Client: The target is a NifB/NifX family molybdenum-iron cluster-binding protein from Desulfobacterales: MRVAVAVWKDRISPVFDVSRDILVLDIENGIITGKHGERFASDNSAHKLTRLAELRVQKLICGAISQPLADMLTSNGIKTLSFIAGGIEEVIAAYLAGNLPNPALSMPGCCSRRRRSRREVGLGRYRKNTWDTGETTNQKDK

The starting nanobody, numbered sequentially, is: DVQLQESGGGLVQAGGSLRLSCAASGSIYKFWQVGWWRQAPGKEREFVARIFSNGGINLADSVKGRFTISIDSAENTLALQMNRLKPEDTAVYYCFAQSFRTYWGQGTQVTVSS

Computed backbone of the complex, before any changes:
């Protein structure tokens, strides 16, 4: 699986629409098997989409993203995990652990109002990822 | 560079126990995850167990209830307690540690006789 992370210095870039630098990760069975940096030539949305497609990126981890750009990525098979904040290492570690989204690694006020109100009691939703699917207890009734 | 060294492998009868250890040349807590993989003769390497930096633990379904993974912070070592061993657990066991890079040990042989 190939994952791009929008970066600015050692942190997640705050706004993807104006972000130029990405870290491209190859991930197999929850292990990073390769990494390299890439830089967009411009902020143009079509350029960013084309470049991500050329890099065979399947998922983007980023901060804020405009709805038109998010829709373009989704329509082209690129999944987004957006409104993420924090240091790159913290975010990548949480992603590999199946712990994104995570309130501690979310932009202020973005996730508390939509995630916390939908569950009845104590149901973990982000525990489901490809290498953690053997731990299915929280989708069961409790 | 980080160096990992496994120990504690050996020959044991089915139903027995072994404890594997993995010593790291740097602090084990700086990694995002640490764990164990194994490779049986003629098979692909397979996941066994890991601990994430947030304390989360994953175990392969084939070892749940029998294996326990832990970190000894005083000794800076990763441990795998293997109980109720079966012939199917016979493999070379590899320690791994990951940050941006993945580090592997050289492996330790575990052989479970019937």
């Amino acid at each position: 699986m190939r994952v791009a992370v929008a970066v600015w210095k050692d942190r997640i870039s705050p706004v993807f629409d104006v972000s130029r630098d990405i870290l491209v990760l190859d991930i197999e069975n929850g292990i990073i098997t390769g990494k390299h940096g890439e830089r967009f030539a411009s902020d143009n949305s079509a350029h960013k989409l084309t470049r991500l497609a050329e890099l065979r990126v399947q998922k983007l981890i980023c901060g804020a993203i405009s709805q038109p750009l998010a829709d373009m990525l989704t329509s082209n098979g690129i999944k987004t995990l957006s409104f993420i904040a924090g240091g790159i290492e913290e975010v990548i570690a949480a992603y590999l652990a199946g712990n994104l989204p995570n309130p501690a690694l979310s932009m202020p006020g973005c996730c508390s109002r939509r995630r916390r109100s939908r569950r009845e009691v104590g149901l973990g939703r982000y525990r489901k990822n490809t290498w953690d699917t053997g731990e299915t207890t929280n989708q069961k009734d409790k | 560079d980080v160096q990992l060294q496994e120990s504690g492998g050996g020959l044991v009868q089915a139903g027995g126990s072994l404890r594997l250890s993995c010593a790291a040349s740097g602090s084990i807590y700086k990694f995002w995850q640490v764990g164990w993989w194994r490779q049986a003769p003629g098979k692909e390497r397979e996941f066994v167990a890991r601990i994430f930096s947030n304390g989360g633990i994953n175990l392969a379904d084939s070892v749940k209830g029998r294996f326990t993974i832990s970190i000894d912070s005083a000794e800076n070592t990763l441990a795998l307690q293997m109980n109720r061993l079966k012939p199917e657990d016979t493999a070379v066991y590899y320690c791994f540690a990951q940050s941006f890079r993945t580090y592997w040990g050289q492996g330790t042989q575990v052989t479970v006789s019937s």

Consultant: All structures and binding changes here are computational predictions, not observations.

Client: What happens with p.Arg50Ser and p.Asn58Leu, both in CDR2?

Consultant: The pair is predicted to weaken binding greatly. Binder Arg50 only grazes the target's loop residues Asn29 and Gly30, and Asn58 has no regular partner. The variant cannot be placed reliably, and such light contacts do not explain so large a loss.

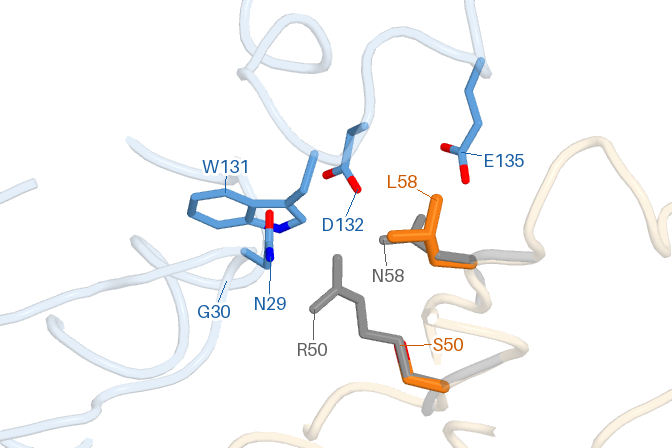
Changes p.Arg50Ser and p.Asn58Leu near target Asn29, Gly30 and Trp131, with old side chains gray, new ones orange and target residues blue. Throughout, dashed lines are the polar contacts of just the one model drawn; the text follows the consensus of the predictions, so the two can differ.

Client: And p.Gln33Leu in CDR1 with p.Arg50His?

Consultant: The modelled interface deteriorates sharply, leaving the pose uncertain. Binder Gln33 hydrogen-bonds to the backbone of target Gly30, which a leucine side chain cannot do. That may matter, although replacing Arg50 is common to both variants so far.

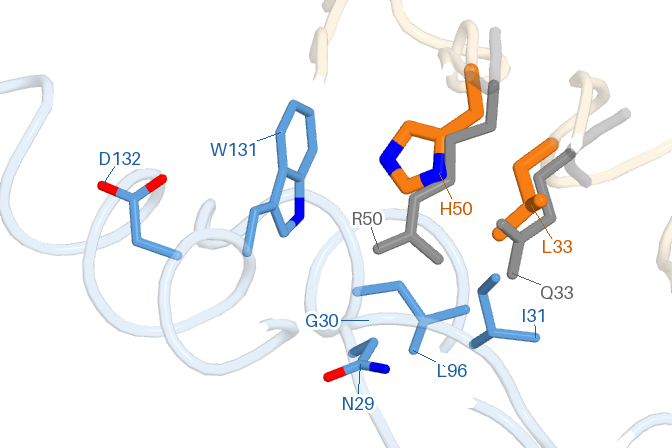
Changes p.Gln33Leu and p.Arg50His near target Asn29, Gly30 and Ile31.

Client: What about p.Trp32Arg with p.Phe52Ile?

Consultant: That is a large predicted loss, with no dependable pose. Binder Trp32, in CDR1, lies against the target's strand residue Ile32 and helical Glu89, Ile92, Ala93 and Leu96. Phe52, in CDR2, covers neighbouring target Leu96 and Ala97. This mostly nonpolar surface probably suits broad rings better than a charged chain and a smaller branched one.

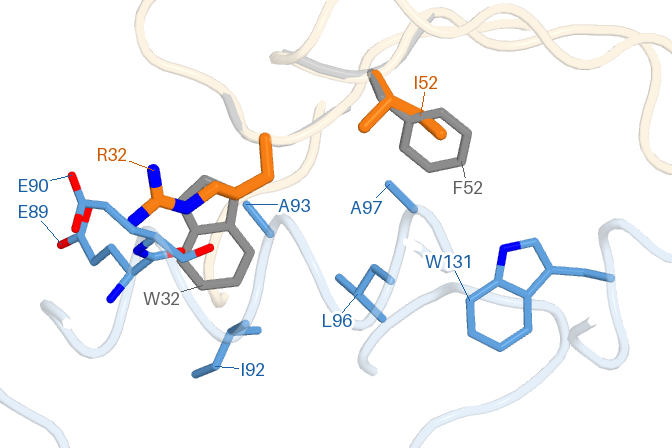
Changes p.Trp32Arg and p.Phe52Ile beside target Glu89, Ile92, Ala93, Leu96 and Ala97.

Client: How do p.Trp32Thr and p.Phe52Lys fare at those positions?

Consultant: They underperform in silico, and the binder's placement is again unclear. Threonine has far less surface than tryptophan, and lysine brings a charge where the ring meets target Leu96 and Ala97. Either could spoil the hydrophobic fit.

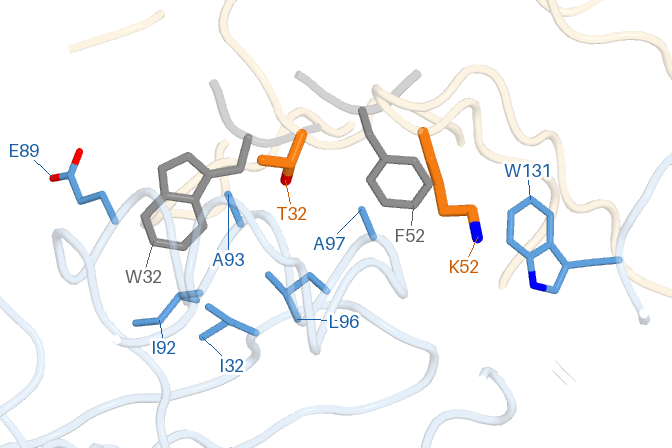
Changes p.Trp32Thr and p.Phe52Lys beside target Ile32, Ile92, Leu96 and Ala97.

Client: Suppose Trp32 stays, and the changes are p.Phe52Met and p.Ile57Lys?

Consultant: Binding is predicted to weaken, and no reliable pose emerges. Binder Ile57 has no lasting target contact, so suspicion falls on position 52. Methionine is hydrophobic but flexible, and may cover target Leu96 and Ala97 less well than a flat ring.

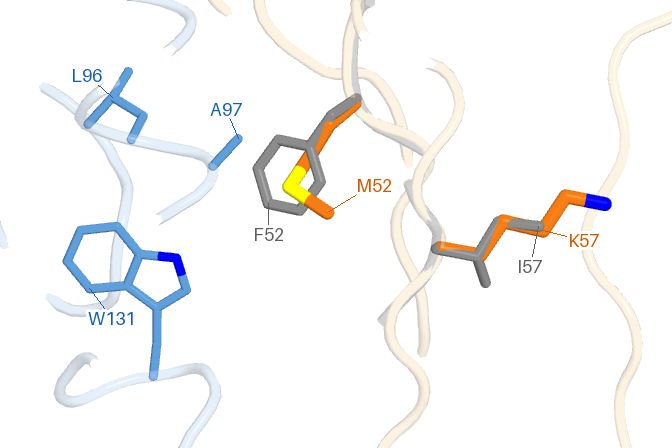
Changes p.Phe52Met and p.Ile57Lys with target Leu96, Ala97 and Trp131.

Client: In CDR3, what do p.Phe96Leu and p.Arg101Gly do?

Consultant: The modelled interface improves, and this variant becomes the baseline. Binder Leu96 rests against target Ile31 as phenylalanine does, while Gly101 gives up a faint contact with target Lys35. The pose shifts, and the backbone of binder Phe100 gains a hydrogen bond to Lys35. Binder Trp37 loses contact with target Asn29, as does Gln98 with Ile31. Removing a positive charge near the lysine, or making the loop more flexible, may help, but neither change is isolated.

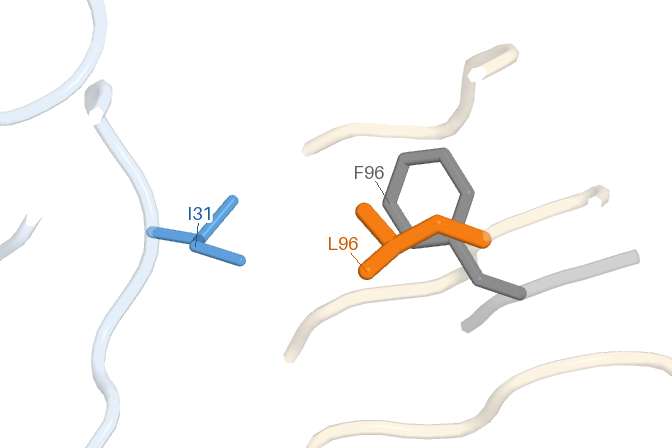
Change p.Phe96Leu beside target Ile31.

Client: On that baseline, what about p.Phe52Leu and p.Thr102Ser?

Consultant: A large predicted loss follows, with the pose unresolved. Binder Thr102 hydrogen-bonds to the backbone of target Ile32, and serine keeps a hydroxyl that could do likewise. Losing the ring over target Leu96 and Ala97 seems the likelier cause, even with a hydrophobic replacement.

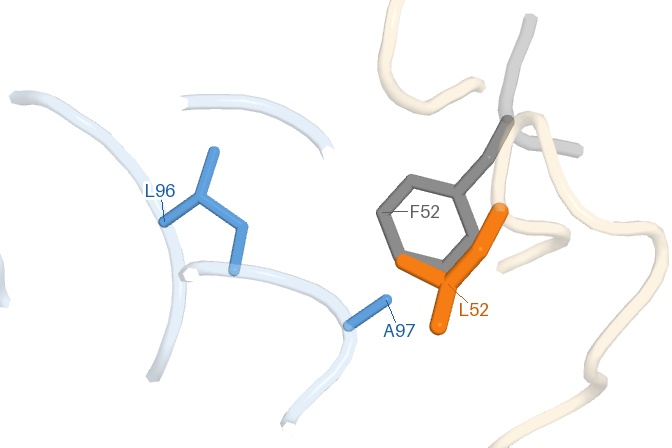
Change p.Phe52Leu beside target Leu96 and Ala97.

Client: And p.Gly56Ser with p.Phe100Ser?

Consultant: This variant badly underperforms in silico and has no trustworthy placement. Binder Gly56, in CDR2, lacks a consistent partner. Phe100, however, sits between the target's strand residues Leu23 and Lys35 and helical Ile88, Glu89 and Ile92. Small, polar serine would presumably leave that largely hydrophobic pocket unfilled.

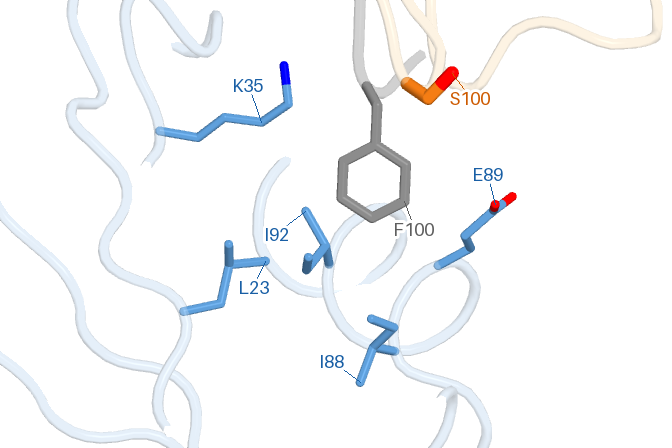
Change p.Phe100Ser among target Leu23, Lys35, Ile88, Glu89 and Ile92.

Client: What comes of p.Ile57Thr and p.Asn58Glu?

Consultant: Predicted binding is essentially unchanged, so the baseline stays. Neither CDR2 position engages the target consistently before or after, which probably explains the tolerance. The pose moves and binder Trp32 loses contact with target Ile32, at no evident net cost.

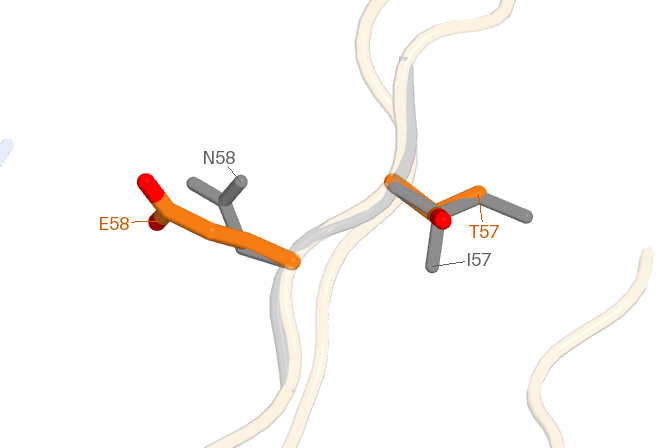
Changes p.Ile57Thr and p.Asn58Glu, with no target residue close enough to draw.

Client: How about p.Trp32Gly with p.Gln98Tyr?

Consultant: The modelled interface deteriorates severely, and the pose becomes doubtful. Glycine removes the whole side chain that spans target Ile32, Glu89, Ile92 and Ala93. Binder Gln98, in CDR3, both touches target Ile32 and hydrogen-bonds to its backbone, an arrangement that bulkier tyrosine may be unable to copy. Either change could be responsible.

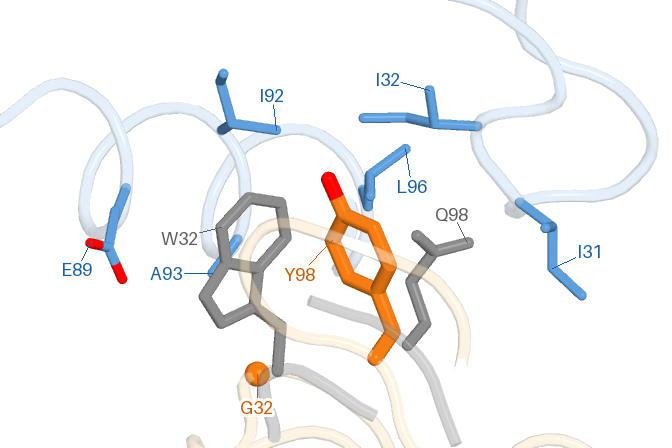
Changes p.Trp32Gly and p.Gln98Tyr near target Ile31, Ile32, Glu89 and Ile92.

Client: What do p.Gly56Thr and p.Phe100Trp give?

Consultant: They give a predicted gain, and both are carried forward. Binder Trp100 keeps phenylalanine's contacts with target Leu23, Lys35, Ile88, Glu89 and Ile92. It hydrogen-bonds to Glu89, while the backbone bond to Lys35 no longer appears. In the shifted pose, binder Gln98 regains target Ile31. Thr56 stays clear of the target, so the likely contributor is tryptophan, whose larger ring also carries a hydrogen-bond donor.

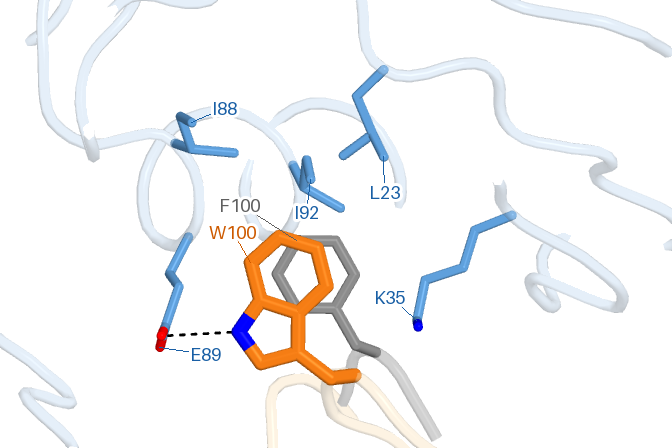
Change p.Phe100Trp among target Leu23, Lys35, Ile88, Glu89 and Ile92.

Client: What if p.Tyr29Phe in CDR1 accompanies the reversion p.Leu96Phe?

Consultant: The variant performs on a par with the baseline in silico and is not kept. Binder position 29 has no stable contact with either ring, and position 96 meets target Ile31 either way. Both hydrophobic residues seem acceptable there, which hints that the earlier predicted gain owes more to p.Arg101Gly.

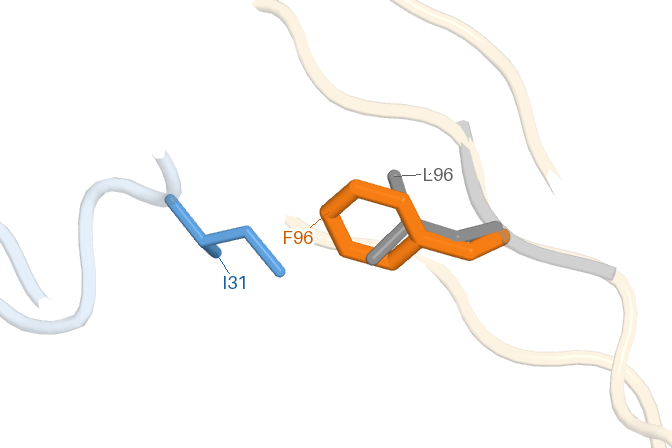
Change p.Leu96Phe beside target Ile31.

Client: And p.Ser99Arg with p.Thr102Leu, both in CDR3?

Consultant: Together they are predicted to strengthen binding greatly, making this the new baseline. Binder Ser99 has no regular partner, whereas Arg99 forms a salt bridge with target Glu89. Leu102 trades threonine's hydrogen bond to the target Ile32 backbone for nonpolar contact with Ile31. The pose shifts too: binder Tyr29 and Ser53 reach Trp131 in a target loop, and framework Trp37 regains target Asn29. Charge pairing and hydrophobic burial both plausibly contribute, though their shares cannot be separated.

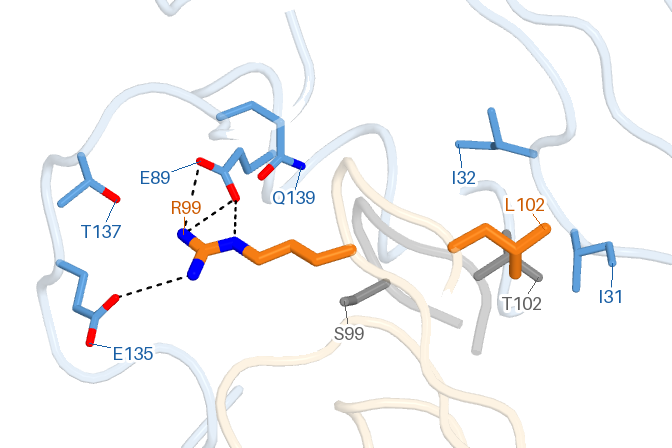
Changes p.Ser99Arg and p.Thr102Leu near target Ile31, Ile32 and Glu89.

Client: Back in CDR1, what about p.Tyr29Trp and p.Phe31Ser?

Consultant: The modelled interface deteriorates. In the baseline, binder Tyr29 leans against target Trp131 and Phe31 brushes it. Neither replacement holds that contact, although binder Trp32 picks up target Leu96 as the pose moves. The cost may come from losing both contacts, or from altering how CDR1 is supported.

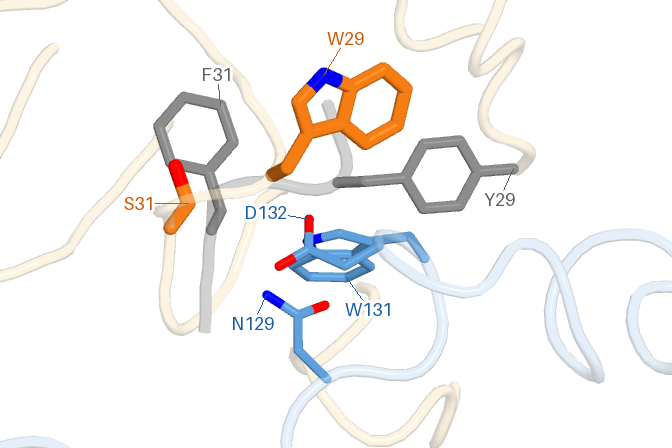
Changes p.Tyr29Trp and p.Phe31Ser near target Asn129, Trp131 and Asp132.

Client: How does p.Tyr29Ser do alongside p.Asn54Asp in CDR2?

Consultant: There is no appreciable predicted change, and the baseline stands. Binder Ser29 does not reach target Trp131, and Ser53 loses it too in the altered pose. Binder Asp54 still skims target Ala97 and Asn99, but no longer Arg127. The Trp131 contacts thus look dispensable, so their loss at position 29 probably cannot explain the previous result alone.

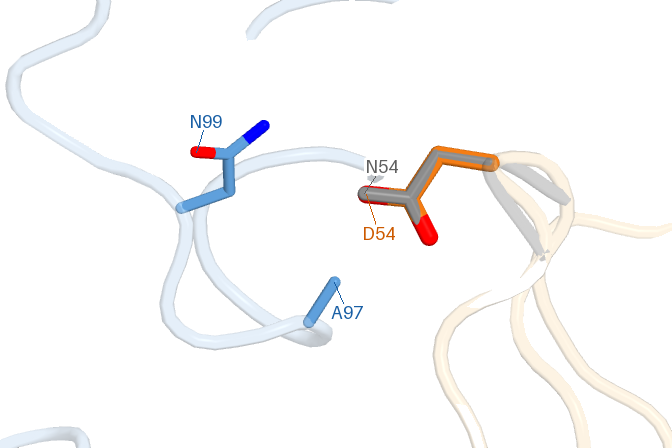
Change p.Asn54Asp near target Ala97 and Asn99.

Client: What happens with p.Ser53Thr and p.Trp100Leu?

Consultant: They are predicted to weaken binding substantially. Binder Leu100 keeps only target Lys35, losing Leu23, Ile88, Ile92 and Glu89, hydrogen bond included. Thr53 leaves target Trp131, and binder Trp32 swaps target Ile32 for Leu96 as the pose shifts. Since the Ser53 contact seems expendable, the underfilled pocket is the likelier cause: leucine appears too small, despite being hydrophobic.

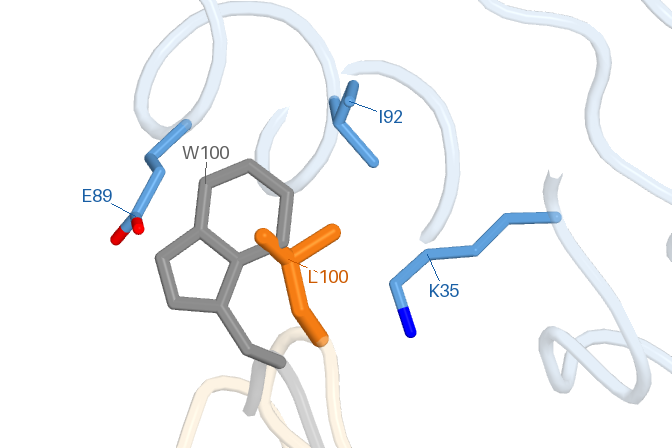
Change p.Trp100Leu near target Lys35, Glu89 and Ile92.

Client: And p.Tyr29Phe with p.Gly55Tyr in CDR2?

Consultant: The modelled interface holds level, so neither change is adopted. Binder Phe29 keeps target Trp131, adds Thr130 and makes a backbone-to-backbone hydrogen bond with Asp132. Where glycine has no partner, binder Tyr55 meets target Tyr126 and Trp131 and hydrogen-bonds to the Asn129 backbone. These extra contacts bring no predicted gain, perhaps because this polar stretch of the target is flexible.

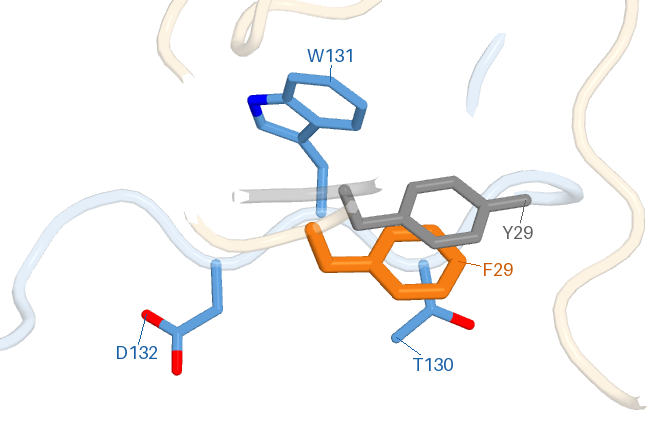
Change p.Tyr29Phe beside target Thr130, Trp131 and Asp132.

Client: Which design comes out best overall?

Consultant: The one carrying p.Gly56Thr, p.Phe96Leu, p.Ser99Arg, p.Phe100Trp, p.Arg101Gly and p.Thr102Leu. It far outperforms the starting nanobody in silico, with a confidently modelled interface.

Its sequence is: DVQLQESGGGLVQAGGSLRLSCAASGSIYKFWQVGWWRQAPGKEREFVARIFSNGTINLADSVKGRFTISIDSAENTLALQMNRLKPEDTAVYYCLAQRWGLYWGQGTQVTVSS

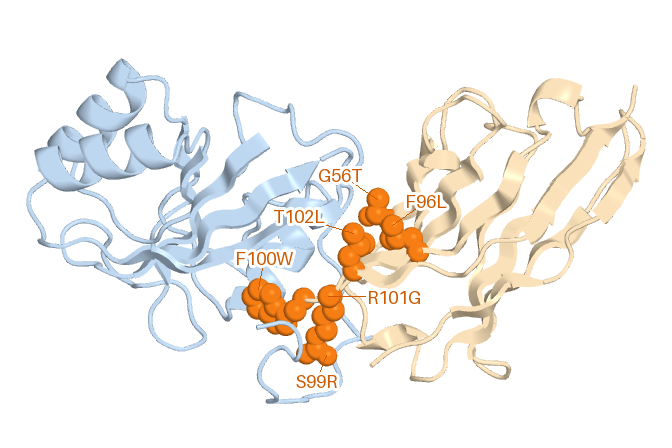
The final complex, with the target pale blue, the binder pale orange and side chains that differ from the start as orange spheres.

Client: So what does this target want from a binder?

Consultant: The predictions favor aromatic residues over the hydrophobic surface where its helix and strands meet. Binder Trp100 fills the pocket around target Leu23, Ile88 and Ile92, Trp32 covers target Ile32, Ile92 and Ala93, and Phe52 covers target Leu96 and Ala97. At the rim, they favor partners for target Glu89: a salt bridge from Arg99 and hydrogen bonds from both tryptophans.

Beside target Ile31, the favored design has leucine at binder 102 and accepts leucine or phenylalanine at 96, with glycine nearby at 101. It retains binder Gln33, Arg50 and Gln98, which hydrogen-bond to the backbones of target Gly30, Asn29 and Ile32, respectively.

The predictions disfavor non-aromatic residues at binder 32, 52 and 100, even hydrophobic ones at the latter two, and also replacing Arg50, though all this evidence comes from paired changes. Binder positions 57 and 58 tolerate some polar substitutions, and extra contacts around target Trp131 offer little predicted benefit.